# Fitting a minibinder to a DUF2867 protein

The starting design is a 77-residue minibinder with three helices and no reliably predicted position on its target, a DUF2867 domain-containing protein. All structures and binding outcomes here are computed predictions, not measurements.

Target sequence: MVDSDTVHGRLRKTDLPDWSLIARAADVPGTYTDCYTLDIARTVRLEAFIAAFYATRLFRAERGVLRLALWRKITDEDVARLADNQSDRFAAWSVSGRSANQIWLTDLGGYTMSWLAVVSLERGTRLHFGSVVVARNGHLPIAARALLPLHQIYAQALLRAAGRSLLSA

Starting binder: DEDEDEDRRLRRRIEREIRRLLALVRRDPDLSRKSARRVTFVLERLLRIASSGDVSAPDLAGAFQQFEYLFSVLLRA

Predicted starting complex, target first:
Amino acid sequence: MVDSDTVHGRLRKTDLPDWSLIARAADVPGTYTDCYTLDIARTVRLEAFIAAFYATRLFRAERGVLRLALWRKITDEDVARLADNQSDRFAAWSVSGRSANQIWLTDLGGYTMSWLAVVSLERGTRLHFGSVVVARNGHLPIAARALLPLHQIYAQALLRAAGRSLLSA
Amino acid sequence: DEDEDEDRRLRRRIEREIRRLLALVRRDPDLSRKSARRVTFVLERLLRIASSGDVSAPDLAGAFQQFEYLFSVLLRA
């Protein structure tokens, strides 16, 4: 059964939870944070969510366009190593923290963070995707602010795609 | 059907946002000419992909995720 991928009550925008490894980033004045959640009717471990979220199946569609823009090719093996906690690096990201149910990635320049988490529900899992763009001097650069609407669109689409993948496995 | 219509609407929305970002990048005084050219090159490629109709909105999200990662680095360099 496939849930609708529109603005349904299952996908929600929330504040970063207080228990999030990146929650303290919101304390920096001017820093952007968001969090999206999606409830799915399947028990899912963090490892499976990471693998589904970073699946390279979406990446290969226009690989040629992205090769010049990327410093490093991302492979299915890279995603598997991240999911299995066998690497502190993933593309241009560093793993800044991990627990049984959450992972915190920071880009090498320290400007952005990604956060994935799973929380067990009575009959399923709440998937979390959080993002941070760190302010400097109380402000985000103009280009970073301009990117936010696109980020918000893609963040929701990515979380929905991960949810669909996990339900079809 | 309704799922295909919604995917088309999302793709058109993505196209509008890419065009808006292209305009902003060209006017951004904090970007070097080199950085602006690199970002423009990637955004124009993504716009062609979105406009082609050959790639679903989730596939565009995956491609944009890779670009956003690089975009963050490029814009802060």

Each mutant is made from, and compared with, the best design so far, called the incumbent. Edits are always in the binder, and target residues are labelled as such.

## Sites across the three helices

Q: Give me a call on E6K/A63L: keep, cut, or indifferent?

A: Cut; predicted binding worsens. The edits reverse a charge in helix 1 and enlarge a side chain in helix 3. Neither design docks convincingly, so contacts cannot explain the loss.

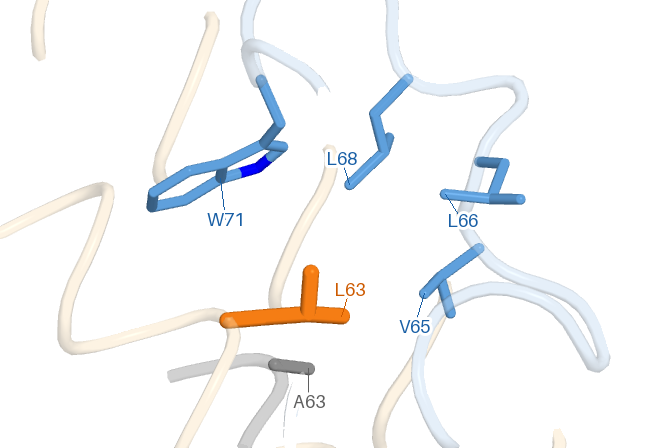
A63L near target V65, L66, L68 and W71, with the old side chain gray, the new one orange and target residues blue. These views use one predicted model apiece and draw its polar contacts as dashes; the text follows the consensus of the predictions, so the two can differ.

Q: What does E17F/L60I do to binding?

A: It weakens modelled binding. Helix 1 trades an acid for an aromatic ring, and helix 3 gains a beta-branched side chain. The binder's placement remains uncertain, as does the cause.

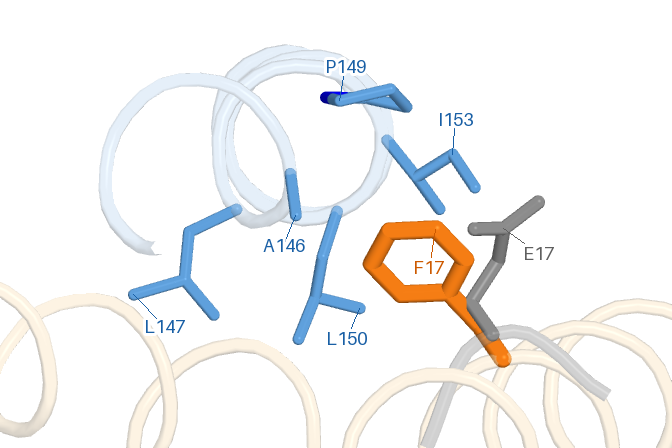
E17F near target A146, L147, P149, L150 and I153.

Q: Does R45V/Y69P make a better or a worse binder?

A: A better one, by prediction, and it becomes the incumbent. The binder now has a defined position: V45 in helix 2 touches target V65, and P69 in helix 3 rests against target A92, W93 and D107. Valine suits a nonpolar neighbor, and proline, though it often disturbs helices, can pack well against tryptophan. Either edit could be responsible.

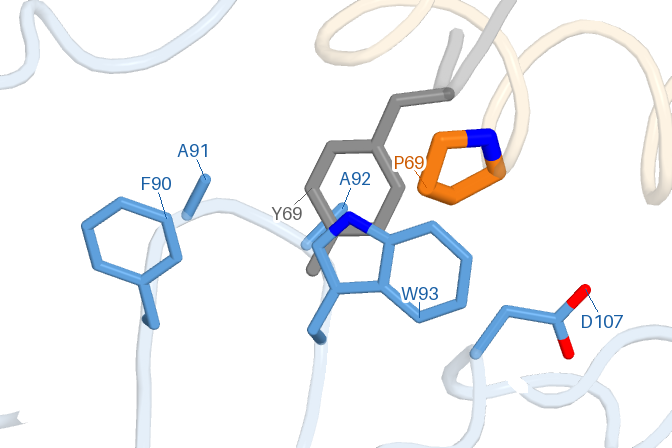
Y69P near target A92, W93 and D107.

## The contact faces of helices 1 and 3

Q: If you try A61L/G62T, what do you anticipate?

A: A decline in computed binding. In the incumbent, A61 lies against target Y154 and L158, while G62 grazes target R57 and L158. With both enlarged, the binder no longer docks reliably, perhaps because one or both crowd this surface.

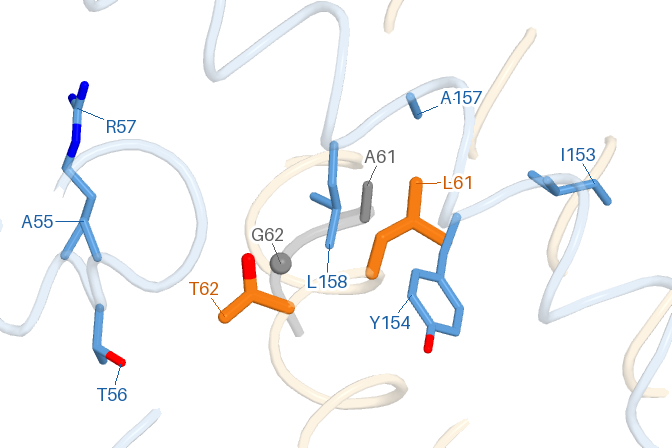
A61L/G62T near target R57, I153, Y154 and L158.

Q: Suppose E17N/F67Y is present. Is this a poorer binder?

A: Yes, it is predicted to be far poorer. Binder E17 normally meets target P149 and L150, and binder F67 meets target V65, L66 and A69. The mutant has no dependable placement. Asparagine may lack the reach, or tyrosine's hydroxyl may sit badly on a nonpolar patch.

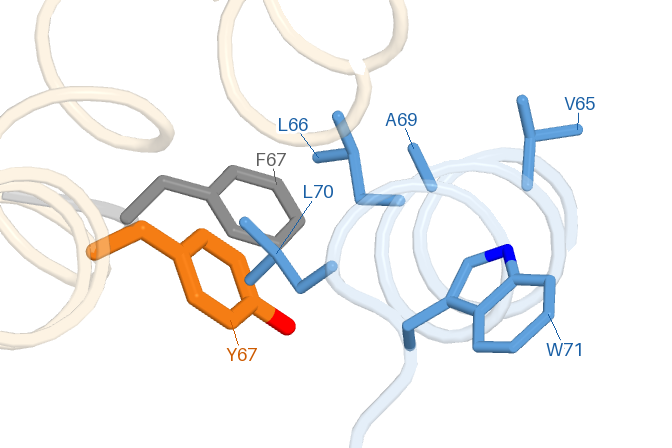
F67Y near target V65, L66, A69 and W71.

Q: Any binding penalty from G62I/V73S?

A: Yes, a predicted penalty, and the docking becomes uncertain. Isoleucine adds bulk where glycine just brushes target R57 and L158, while serine replaces a valine that leans on target Y111. Crowding and lost hydrophobic contact are both plausible.

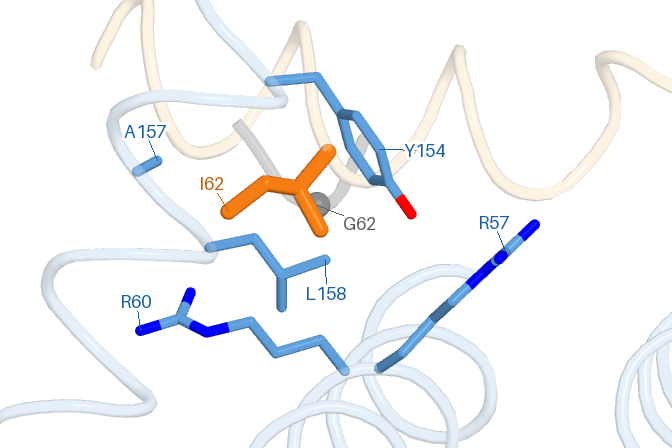
G62I near target R57, R60, Y154 and L158.

Q: Your call on R13A/G62T: keep, cut, or indifferent?

A: Cut; modelled binding worsens greatly, with no clear docking. Alanine removes the long side chain that lies against target I153, and threonine again adds bulk at binder position 62. Repeated losses suggest that glycine suits this spot, though it is never changed alone.

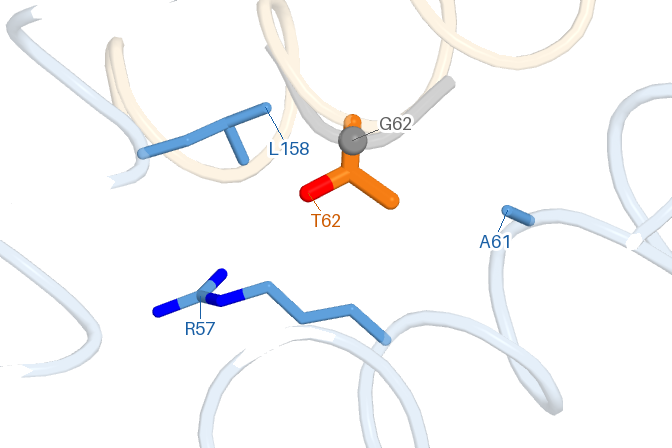
G62T near target R57, A61 and L158.

Q: What does R13F/D59Y do to binding?

A: It sharply weakens predicted binding. Aromatic rings replace binder R13, which contacts target I153, and binder D59, which skims target T56. They may be too bulky, but the mutant's position is too uncertain to tell.

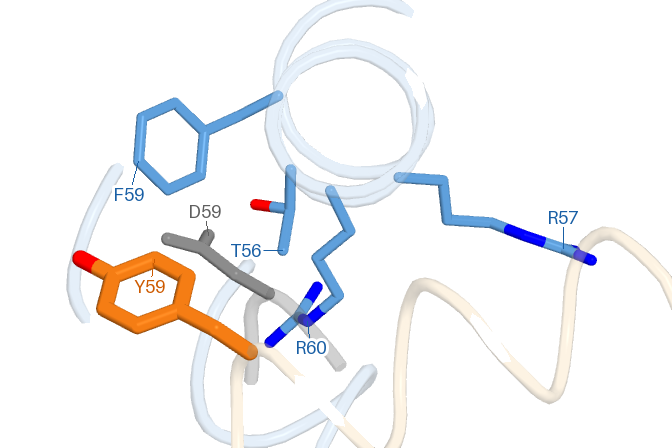
D59Y near target T56, R57, F59 and R60.

Q: Is the binder better or worse with P58Q/L70M?

A: Much worse, as computed, and without a settled placement. In the incumbent, P58 touches target A161, while binder L70 has no consistent partner. Proline often suits the start of a helix, so losing it may cost shape as well as contact. An effect of L70M cannot be excluded.

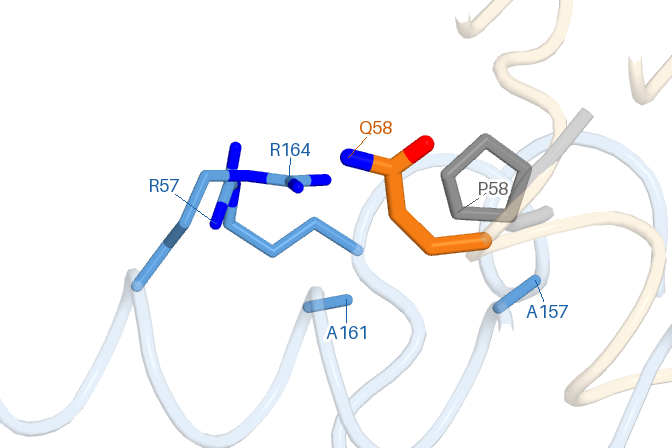
P58Q near target R57, A157, A161 and R164.

Q: What would you anticipate from L24V/A61L?

A: A large predicted improvement; both edits join R45V/Y69P in the incumbent. In helix 1, L24 touches only target A146, whereas V24 also reaches target I142 and A143. In helix 3, L61 keeps target Y154 and exchanges target L158 for I153.

The binder shifts, bringing its I18 onto target L150 and its F41 onto target I74, although its R37 approaches the like-charged target R81. Broader hydrophobic packing probably outweighs that repulsion. Because A61L loses with G62T on the same background, its partner edit matters, and leucine alone cannot take the credit.

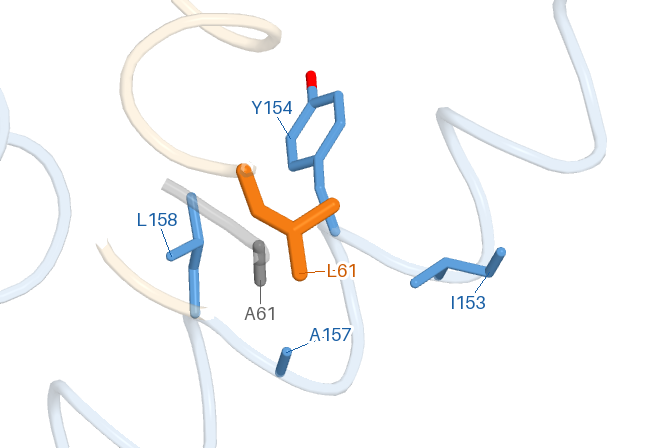
A61L near target I153, Y154, A157 and L158.

## Around the rim of the interface

Q: Suppose the binder carries E17K/I49P. Does it become poorer?

A: Yes, far poorer in the prediction, and its docking is no longer clear. Lysine reverses the charge beside target P149 and L150. Proline replaces an isoleucine that contacts target L66 and L70, and may also distort helix 2.

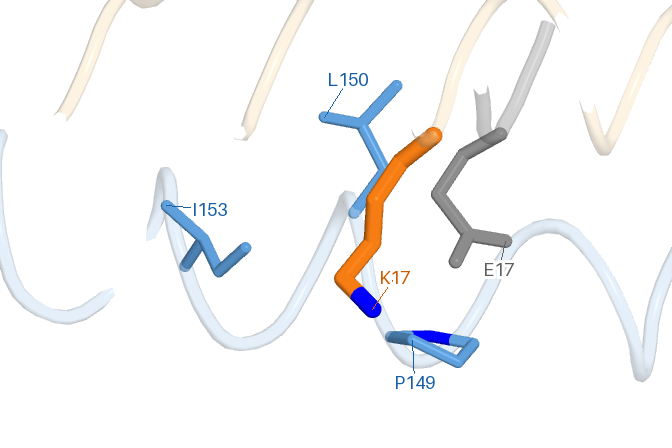
E17K near target P149, L150 and I153.

Q: Any binding penalty from R13E/P58E?

A: Yes, a large computed penalty. Binder E13 still touches target I153. Binder E58 contacts target A161 and forms a salt bridge with target R164, where proline only grazes target R57 and L158. However, the binder moves, pulling its I18 off target L150 and its F41 off target I74. The salt bridge and the relief of repulsion near target R81 apparently do not repay that lost packing.

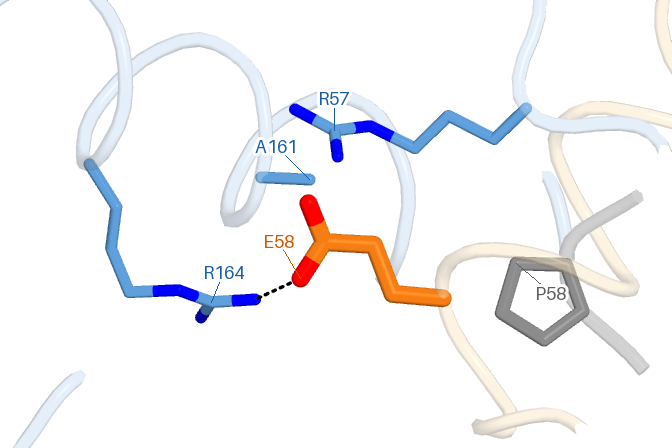
P58E near target R57, A161 and R164.

## Helix 3 toward the C terminus, and its neighbors

Q: Give me a call on L21I/R76M: keep, cut, or indifferent?

A: Keep; predicted binding improves, and this mutant becomes the incumbent. In helix 1, I21 retains target A146 and L147 and adds target L150. At the end of helix 3, M76 gives up arginine's hydrogen bond to the backbone of target V134. It keeps the packing against target Y111 and P141 and its own backbone hydrogen bond to target R136, and adds target V133 and A144. Flexible, uncharged methionine seems to suit this largely nonpolar pocket, though either edit may drive the gain.

The binder also shifts. Its I14 replaces I18 against target L150, its I49 and V55 reach target F59, its E17 leaves target P149, and its R37 moves away from target R81.

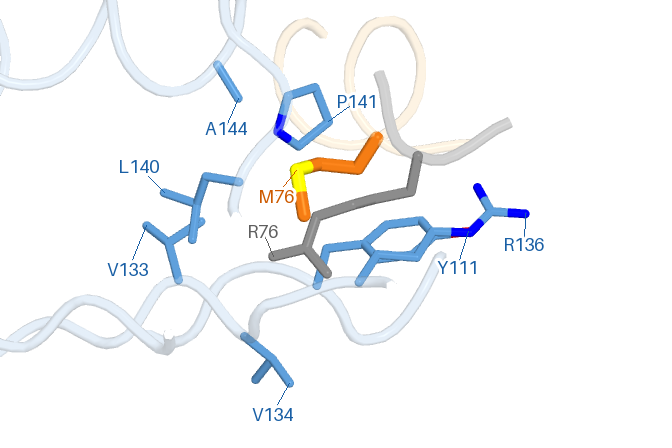
R76M near target Y111, V133, R136, P141 and A144.

Q: What does D1S/S72F do to binding?

A: Nothing notable; modelled binding holds steady and the incumbent stays. Binder position 1 has no lasting contact either way. Binder F72 trades serine's hydrogen bond to target T112 for packing against target T112, V133, A144 and L147. As the binder shifts, its Q65 gains a hydrogen bond and packing with target R57, but its I49, V55 and A63 leave target F59. The gains and losses appear to cancel.

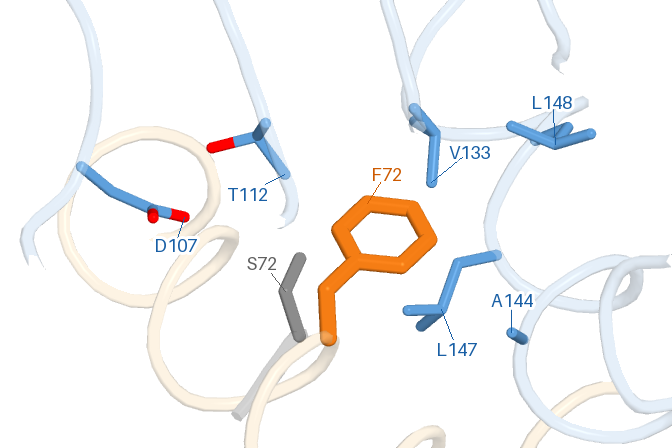
S72F near target T112, V133, A144 and L147.

Q: Does D3E/F64Y make a better or a worse binder?

A: A worse one, by prediction. Binder position 3 makes no stable contact with either acid, which points toward F64Y. Binder F64 nestles among target L147, L150 and Y154; tyrosine loses target L147, and binder M76 loses target A144. The added hydroxyl probably fits this hydrophobic site poorly.

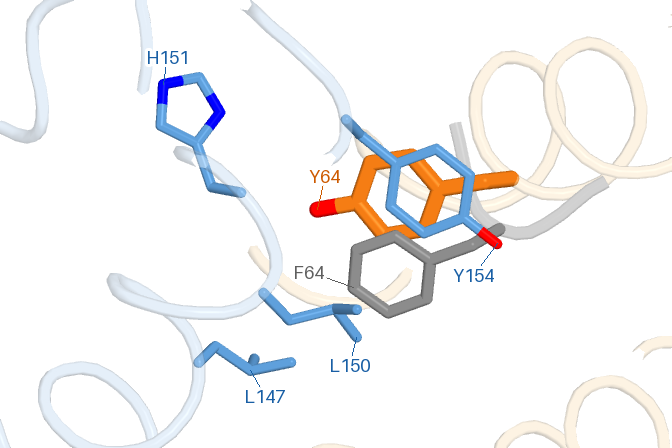
F64Y near target L147, L150, H151 and Y154.

## The whole interface

The best design carries L21I/L24V/R45V/A61L/Y69P/R76M. It has a confidently modelled interface and is predicted to bind far better than the start.

Final binder: DEDEDEDRRLRRRIEREIRRILAVVRRDPDLSRKSARRVTFVLEVLLRIASSGDVSAPDLLGAFQQFEPLFSVLLMA

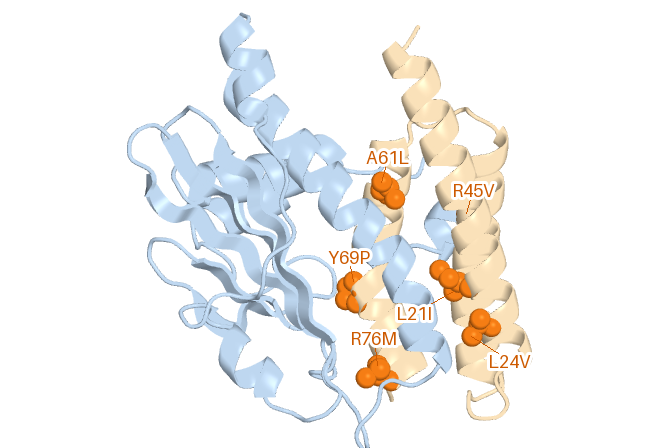
The final complex, with the target pale blue, the binder pale orange and side chains that differ from the start as orange spheres.

The predictions favor nonpolar side chains along the target's helical surface from I142 to Y154. Binder I14, I21 and V24 supply them from helix 1, and L61, F64, F71 and L75 from helix 3. They also favor a binder with proline at 69 against target W93, methionine at 76 beside target Y111 and V133, and aliphatic residues at 49, 55 and 63 around target F59. Edits come in pairs, so these individual preferences are inferences.

Polar contacts complete the modelled interface. Binder E68 hydrogen-bonds to target H151 and Y154, binder S72 to target T112, and binder R20 to the backbone of target A146, while binder D54 forms a salt bridge with target R63.

On the binder, the predictions argue against tyrosine in place of F64 or F67, branched residues in place of G62, and proline at 49. They favor leaving R13, E17 and P58 alone, and preserving existing hydrophobic packing over trading it for a new salt bridge or a larger ring.